The target is the putative catalytic core domain of a MazG NTP pyrophosphohydrolase from the Patescibacteria group: MKTIQEWQKIISEATNRKFPNNVNKSQMDRVKSIKEQLEDVENSLKVEQGLLKNDDHAHQDPDHRIAALIANIFILAEMRGSKIEKELEKVLSWFQQTKV

The starting binder is an antibody Fv: VH: QVQLLESGGKLVKPGGSLRLSCAASGFTIKRYNMIWIRQAPGKGLEWISYIDPKFNDGIYADSLMGRFTISRDNAKNSLYLQMNSLRTEDTAVYYCARALNGDHRSFTPYAGLSHWGQGTLVTVSS VL: DIVMTQSPLSLPVTPGEPASISCRSSQSLVSSDGDNLLEWYLQKPGQSPQLLIYLASNRDSGVPDRFSGSGSGTDFTLKISRVEAEDAGVYYCMQGFVGQLTFGGGTKVEIK

Backbone model:
């Protein structure tokens, strides 16, 4: 079982091997890709629910689109040196706070 | 109706640079793998590059990496190939193509180059 | 690198007779989903290539049913059950496995 930090590193390294120009992309270029993948998640759900016609022969599995979105987020996080697992612990800690 | 129209092919000297364009109509290029293929006179088909919409980035034939750059402009619905350090061996007809977008079971879609442009001729000669 | 080998290089065919073209890859083209990532293209004289077969055996829209693809793993075959004059041209196989696209060397089909 890989940790979130292991996934972040592994995905980013594999992306650099597959796409030789990835090292030249800016963080804002990655944000643009993230926005496009989020749109694809939305559209795949609309197609699944019959709210959007699949006219361009794209039958998109929403889970595959979510995975692509997460991979792009991991690439941005690695570009920033982010400790995503640590940041998620802060979010969880906030959810678990109670009044005295 | 899906259409692809290449342009920009011309005569250039060795060592020069050239940018090819592929104007798409009848579909939105941002949702598809878009591909460049070339064919030298009297020779077979050779893949150059494709752009992956999931990562908005290009993958290249190993022999051409570093000299050629694929890009797209979603607002203009156009694909580009920037070619630098041109050699006589780069003389070819350059085609753009669109892959089938039918991936419902796999993260890595199959190519299925169902639509091709007419090609644009690049000649690299002294 | 995956090497794609086609045979024969040239195939003269009498109209109305069957034709068979072989394509062999240097490694298996089976994806994790069990699909064979192998395609067949025809380039008629003076034209752009056109897709015939994808995923080894599926005909593209508008392709006559006299064209059929078969095979799995490393060995693939394109068959034309009754060759017609308009079938003349160069046939290419292509693999899309591992993110590199590789065409075979081509098979020139000539009508005798």
């Amino acid at each position: 079982m890989k940790t979130i930090q292991e996934w972040q590193k592994i995905i980013s390294e594999a992306t650099n091997r597959k796409f030789p120009n990835n090292v030249n992309k800016s963080q804002m270029d990655r944000v643009k890709s993230i926005k496009e993948q989020l749109e694809d998640v939305e559209n795949s759900l609309k197609v699944e629910q019959g709210l959007l016609k699949n006219d361009d022969h794209a039958h998109q599995d929403p889970d595959h689109r979510i995975a692509a979105l997460i991979a792009n987020i991991f690439i941005l996080a690695e570009m920033r040196g982010s400790k995503i697992e640590k940041e998620l612990e802060k979010v969880l800690s906030w959810f678990q706070q109670t009044k005295v | 109706q899906v259409q692809l129209l290449e342009s920009g092919g011309k005569l250039v000297k060795p060592g020069g640079s050239l940018r090819l364009s592929c104007a798409a109509s009848g579909f939105t290029i941002k949702r598809y793998n878009m591909i460049w293929i070339r064919q030298a006179p009297g020779k077979g088909l050779e893949w150059i590059s494709y752009i992956d919409p999931k990562f908005n980035d290009g993958i290249y034939a190993d022999s051409l990496m570093g000299r050629f750059t694929i890009s797209r402009d979603n607002a203009k619905n156009s694909l580009y190939l920037q070619m630098n350090s041109l050699r006589t061996e780069d003389t070819a007809v350059y085609y753009c193509a669109r892959a089938l977008n039918g991936d419902h079971r796999s993260f890595t879609p199959y190519a299925g180059l169902s639509h091709w442009g007419q090609g644009t001729l690049v000649t690299v000669s002294s | 690198d995956i090497v794609m080998t086609q045979s024969p290089l040239s195939l003269p065919v009498t109209p109305g007779e069957p034709a068979s073209i072989s394509c062999r890859s240097s490694q298996s083209l089976v994806s994790s989903d069990g699909d064979n990532l192998l395609e067949w293209y025809l380039q008629k004289p003076g034209q752009s290539p056109q897709l015939l077969i994808y995923l080894a055996s599926n005909r593209d829209s508008g392709v006559p049913d006299r064209f059929s693809g078969s095979g799995s793993g490393t060995d693939f075959t394109l068959k034309i059950s009754r060759v017609e004059a308009e079938d003349a041209g160069v046939y290419y196989c292509m693999q899309g496995f591992v993110g590199q696209l590789t065409f075979g060397g081509g098979t020139k089909v000539e009508i005798k």

Numbering runs sequentially along each chain, not by an antibody scheme. The structures and binding effects here are computational estimates that experiments would have to confirm.

The site is mostly helical. In CDR-H2, VH F55 sits against target F19, A71, N72 and I75, while the backbone of VH P53 and K54 hydrogen-bonds to target Q37. CDR-H1 faces the target's acidic E39 and D56, CDR-H3 reaches target H59 and H64, and CDR-L3 meets target K18. Each variant is compared with its parent, the best design so far.

## Variant 1: VH D57G

VH D57G removes an aspartate that rests on target F19 and K25 and hydrogen-bonds to the backbone of target N22. The mutation is predicted to destabilize the complex severely. No reliable binding mode emerges, so in this version of CDR-H2 the aspartate may help hold the loop in place.

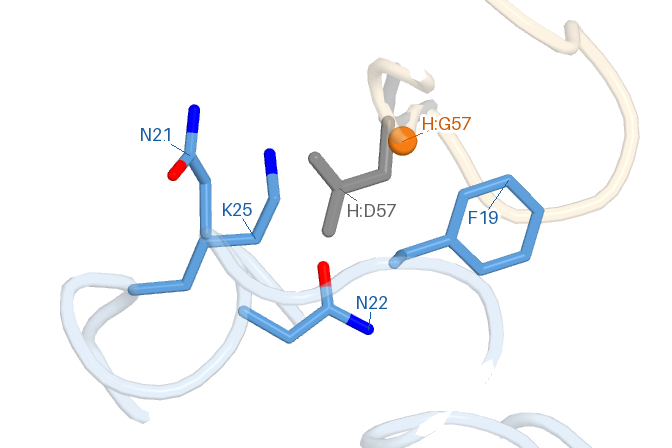
VH D57G near target F19, N21, N22 and K25, with the old side chain gray, the new residue orange and the target's residues blue. Each close-up shows one of several predicted models, with close polar atoms joined by dashes; some don't hold up in repeat predictions, and the text doesn't count them.

## Variant 2: VH G58A and S106Y

VH G58, which grazes target K18, F19 and P20, becomes alanine, and VH S106, whose backbone bonds to target H64, becomes tyrosine. The pair is far inferior by the score. The antibody cannot be placed with confidence, and the effects of the two larger side chains cannot be separated.

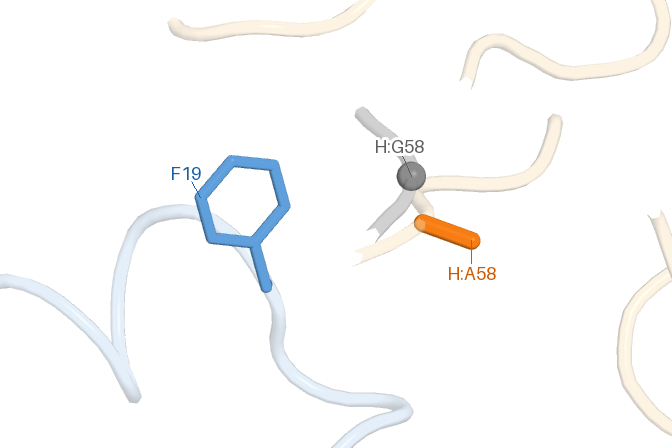
VH G58A beside target F19.

## Variant 3: VH D57Q

VH D57Q puts a longer, neutral side chain where the aspartate meets target F19, N22 and K25. Strong destabilization is predicted, and the docking becomes uncertain. Polarity alone seems insufficient here; this loop may rely on the aspartate's length or charge.

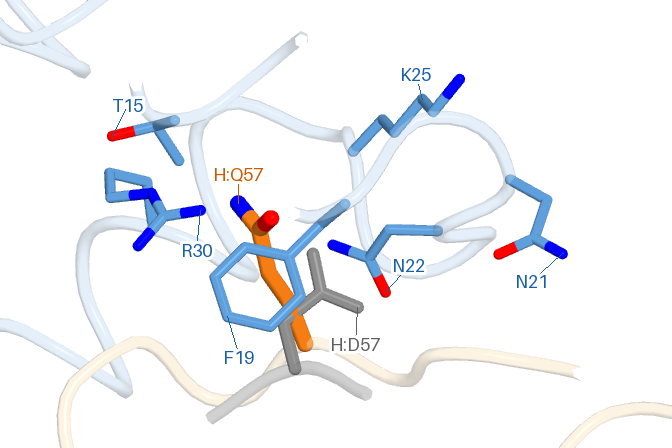
VH D57Q among target T15, F19, N21, N22, K25 and R30.

## Variant 4: VH K30R

VH K30R replaces a CDR-H1 lysine that forms a salt bridge with target E39. It is predicted to stabilize the complex, and this variant becomes the parent. The arginine bridges both target E39 and D40 and leans on E36, although VH Y32 loses its packing against target D56. The broad guanidinium group probably spans neighbouring carboxylates better than lysine's amine.

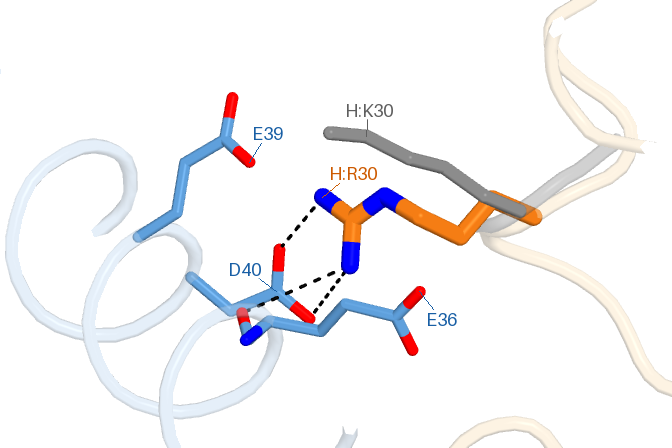
VH K30R with target E36, E39 and D40.

## Variant 5: VH F55L and D103I

VH F55L replaces the ring lodged against target F19, A71, N72 and I75, and VH D103I changes a residue touching target Q60. By the score, the result is far inferior, with no dependable pose. Leucine may underfill the largely hydrophobic patch, but the isoleucine could also be responsible.

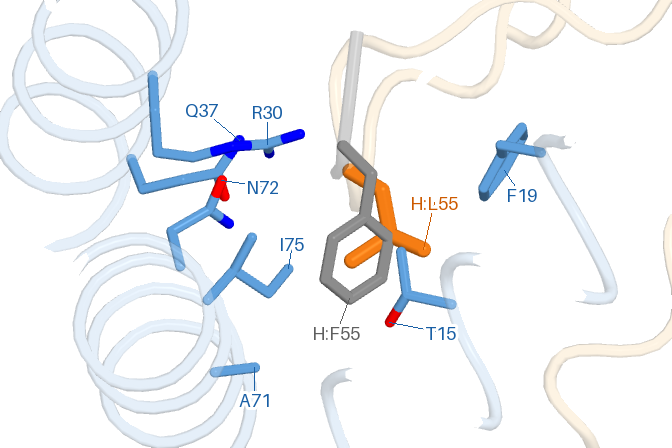
VH F55L with target residues including F19, A71, N72 and I75.

## Variant 6: VH Y32K, D57T and I59Q

In the parent, VH Y32 brushes target D56 and A58, VH D57 lies on target F19 and K25, and VH I59 covers target K18 and F19. Changing them to lysine, threonine and glutamine is predicted to destabilize the complex greatly. No convincing arrangement is found. Poorer nonpolar cover of target F19 is one possible cause.

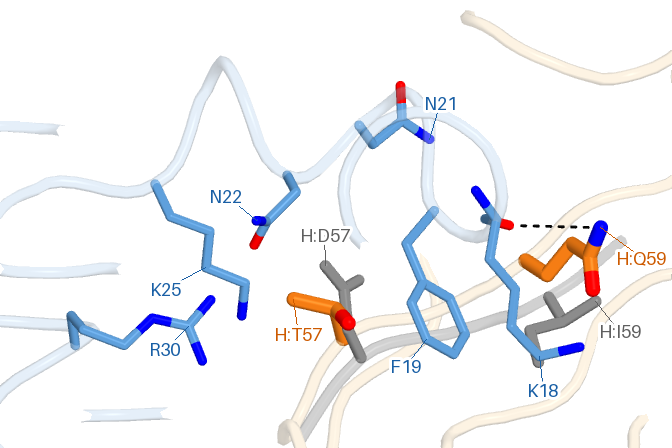
VH D57T and I59Q near target K18, F19, N21, N22, K25 and R30.

## Variant 7: VH K54Y, D103P and S106P

Tyrosine replaces VH K54, whose backbone bonds to target Q37 and N72. Prolines replace VH D103, which touches target Q60, and VH S106, now without a lasting contact. This combination is far inferior by the score.

VH Y54 keeps the backbone bonds and adds packing against target R65 and A68. VH P106 meets target Q60 and H64, while VH P103 is disengaged. Elsewhere, VH D57 gains salt bridges to target K25 and R30, but VH Y60 lets go of target P20 and N21. The prolines may constrain CDR-H3 at a cost the new contacts cannot repay.

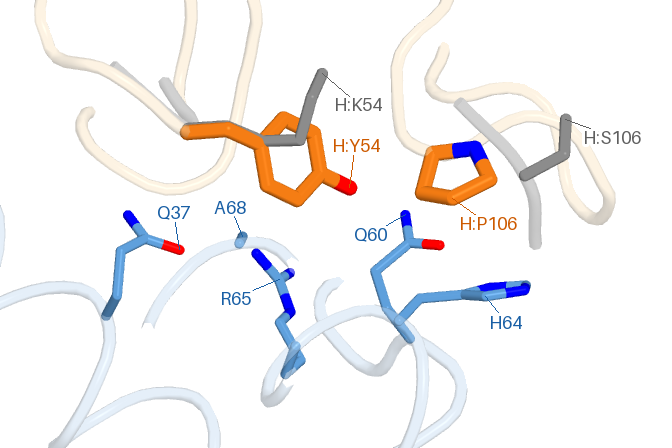
VH K54Y and S106P with target Q37, Q60, H64, R65 and A68.

## Variant 8: VH K54Y, H104G and F107W

VH K54Y, at the backbone link to target Q37 and N72, comes with VH H104G and F107W. The old histidine skims target Q60 and D61, and the phenylalanine rests on target H64. The set is predicted to destabilize the complex. VH Y54 again reaches target R65 and A68, VH W107 spreads over target H64, A67 and A68, and VH G104 only grazes target H64. The added packing does not explain the loss.

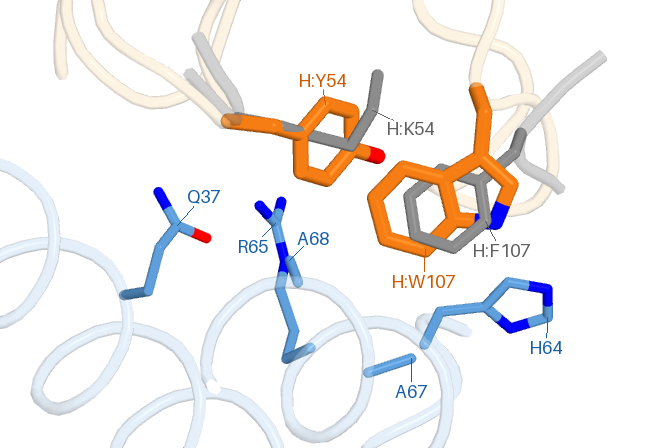
VH K54Y and F107W with target Q37, H64, R65, A67 and A68.

## Variant 9: VH R31H

VH R31H shortens an arginine in only glancing contact with target N43 and H59. The variant is inferior by the score. Histidine just brushes target D40, and such faint contacts offer no clear explanation.

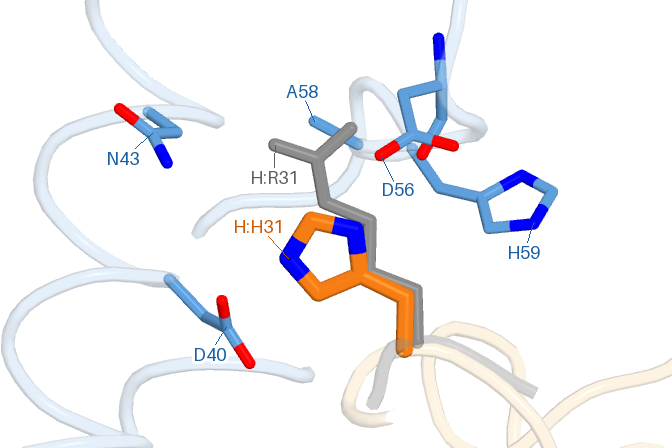
VH R31H near target D40, N43, D56, A58 and H59.

## Variant 10: VH R30L, Y32F and G58T

VH R30L replaces the arginine paired with target E39 and D40. VH Y32F alters a light contact with target D56 and A58, and VH G58T another with target K18, F19 and P20. A large destabilization is predicted, without a trustworthy pose. Leucine cannot form the salt bridges, which is a plausible cause, though the other mutations may contribute.

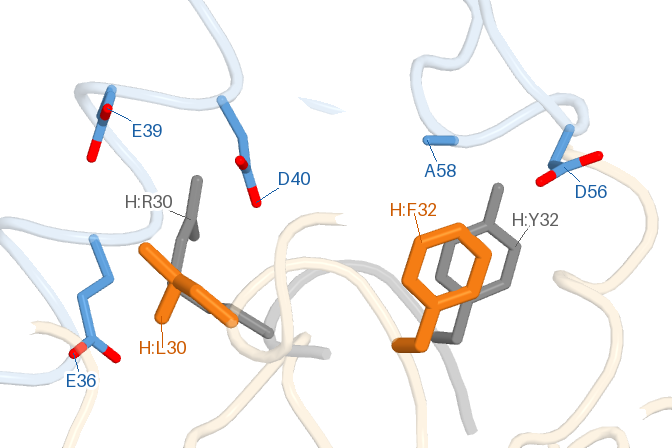
VH R30L and Y32F with target E36, E39, D40, D56 and A58.

## Variant 11: VH S106Y and VL G99D

VH S106Y enlarges a serine with no persistent partner, and VL G99D adds a carboxylate where glycine scarcely reaches target K18. Superior by the score, this variant becomes the parent. The tyrosine lies against target H64, and the aspartate forms a salt bridge with target K18. Either or both may supply the gain, since each engages a nearly idle position.

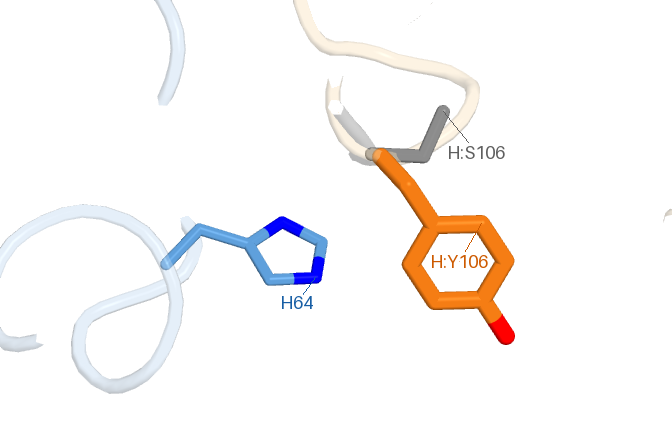
VH S106Y beside target H64.

## Variant 12: VH N56G

VH N56G strips the side chain from a residue whose backbone bonds to target K25. It is predicted to destabilize the complex sharply. That bond disappears, VH Y60 comes off target P20, and VH Y106 comes off target H64, although VH D57 gains a salt bridge to target K25. In this parent, glycine may loosen CDR-H2 enough to shift the wider interface.

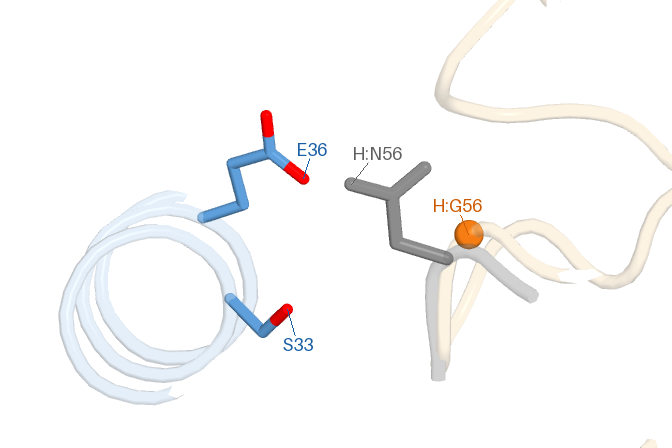
VH N56G near target S33 and E36.

## Variant 13: VH R31H and N56G

VH R31H replaces an arginine now salt-bridged to target D56, and VH N56G again changes the residue bonded to target K25. Together they are far inferior by the score. Both interactions fade to marginal contacts, and VH Y60 again leaves target P20. Since the glycine is costly alone in this parent, it could account for much of the loss.

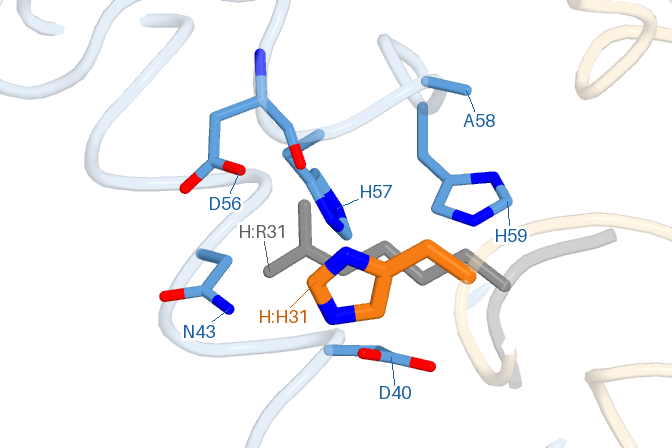
VH R31H with target D40, N43, D56, H57, A58 and H59.

## Variant 14: VH Y32R, K54Y and D103P

Here VH Y32 packs against target D56 and bonds to its backbone, VH K54 contacts target Q37, A68 and N72, and VH D103 touches target H59. Substituting arginine, tyrosine and proline, respectively, is predicted to destabilize the complex heavily. VH R32 forms a salt bridge with target D56, VH Y54 adds target H64 and R65, and VH P103 holds no contact. These mostly favorable-looking changes leave the result unexplained.

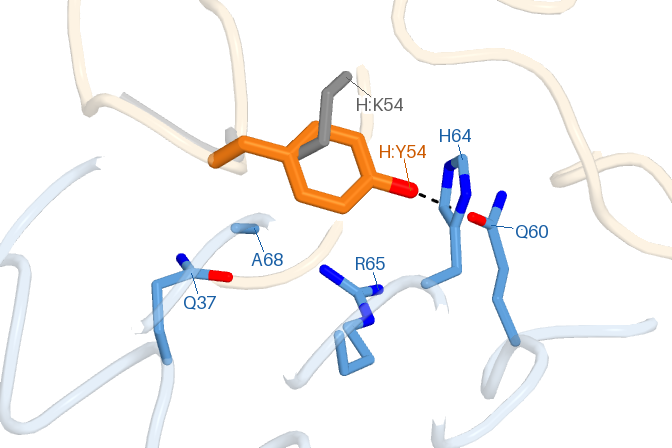
VH K54Y with target Q37, Q60, H64, R65 and A68.

## Variant 15: VH K54Y, D57G and G58A

VH K54Y, D57G and G58A all fall in CDR-H2. The old lysine contacts target Q37, A68 and N72, the aspartate meets target F19, N22 and K25, and the glycine skims target F19 and P20. The combination is predicted to stabilize the complex and becomes the parent.

VH Y54 keeps its backbone bonds and lies against target R65 and A68. VH G57 makes little contact, but the backbones of VH A58 and N56 now bond to target N21, and that of VH F55 to target K25. In exchange, VH D52, Y60 and R72 lose contacts with target F19, P20 and E36, respectively. Each mutation has appeared in an inferior variant, which suggests that together, in this parent, they let the loop settle differently.

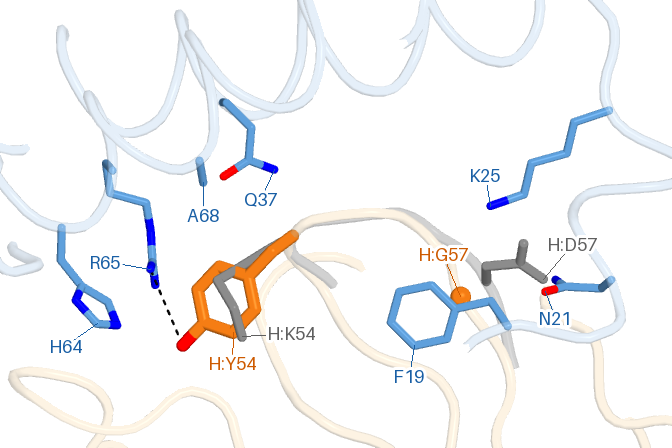
VH K54Y and D57G with target F19, N21, K25, Q37, H64, R65 and A68.

## Variant 16: VH R31H

VH R31H now replaces an arginine that pairs with target E39 and rests on target H57. The variant is about level by the score, and the parent stays. Histidine settles against target H59, while VH Y54 loses target A68. The salt bridge may be dispensable because VH R30 also engages target E39.

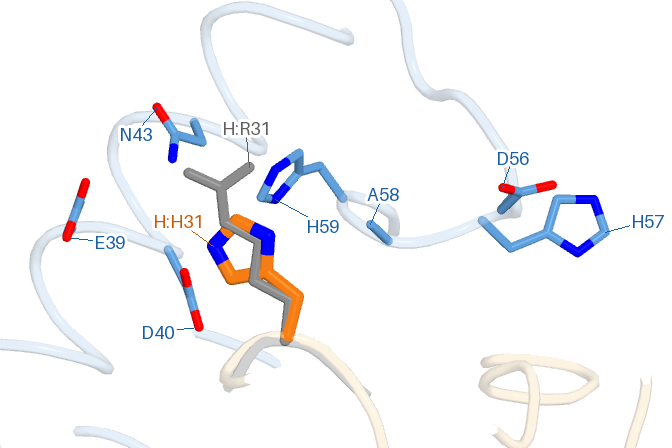
VH R31H near target residues including E39, D40, H57 and H59.

## Variant 17: VH N56G and D103P

VH N56G removes a side chain now bonded to target S33 and E36, and VH D103P changes a residue just within reach of target H64. Predicted stability is essentially unchanged, so the parent is kept. The glycine retains the backbone bonds to target N21 and K25, and the proline makes no sustained contact. Set beside variant 12, this suggests that the backbone bonds at VH 56 matter more than the side-chain ones.

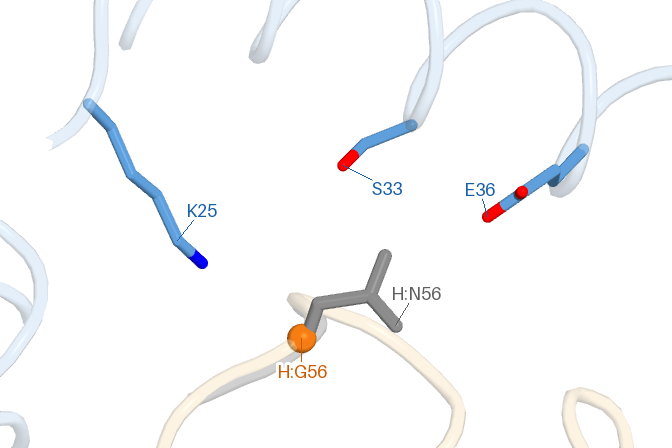
VH N56G with target K25, S33 and E36.

## The resulting design

The best design overall is variant 15: VH: QVQLLESGGKLVKPGGSLRLSCAASGFTIRRYNMIWIRQAPGKGLEWISYIDPYFNGAIYADSLMGRFTISRDNAKNSLYLQMNSLRTEDTAVYYCARALNGDHRYFTPYAGLSHWGQGTLVTVSS VL: DIVMTQSPLSLPVTPGEPASISCRSSQSLVSSDGDNLLEWYLQKPGQSPQLLIYLASNRDSGVPDRFSGSGSGTDFTLKISRVEAEDAGVYYCMQGFVDQLTFGGGTKVEIK

It carries VH K30R, K54Y, D57G, G58A and S106Y, plus VL G99D. It is far superior to the start by the score, and its interface is modelled with confidence.

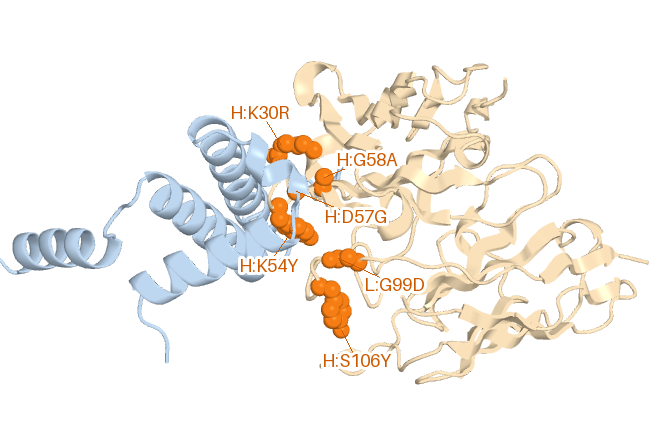
The whole final complex, with the target pale blue, the binder pale orange and the side chains that differ from the start as orange spheres.

## What this target wants

The predictions favor an interface built around CDR-H2, with an aromatic VH F55 against target F19, A71, N72 and I75, and a hydrophobic VH I59 over target K18 and F19. The loop's backbone should bond to target N21, K25, Q37 and N72. Tyrosine at VH 54, glycine at 57 and alanine at 58 support that arrangement as a set.

Around this core, the predictions favor complementary charge: arginine at VH 30 for target E39 and D40, and aspartate at VL 99 for target K18. The aspartate's benefit is seen only alongside VH Y106, although in the final model it is VH F107 that packs against target H64.

They argue against changing VH 56 or 57 alone in the original loop, and against combinations that remove the VH 30 charge, shrink VH F55, make VH I59 polar or put prolines at both VH 103 and 106. Extra contacts do not guarantee a predicted gain, and a mutation needs reassessing once its neighbours change.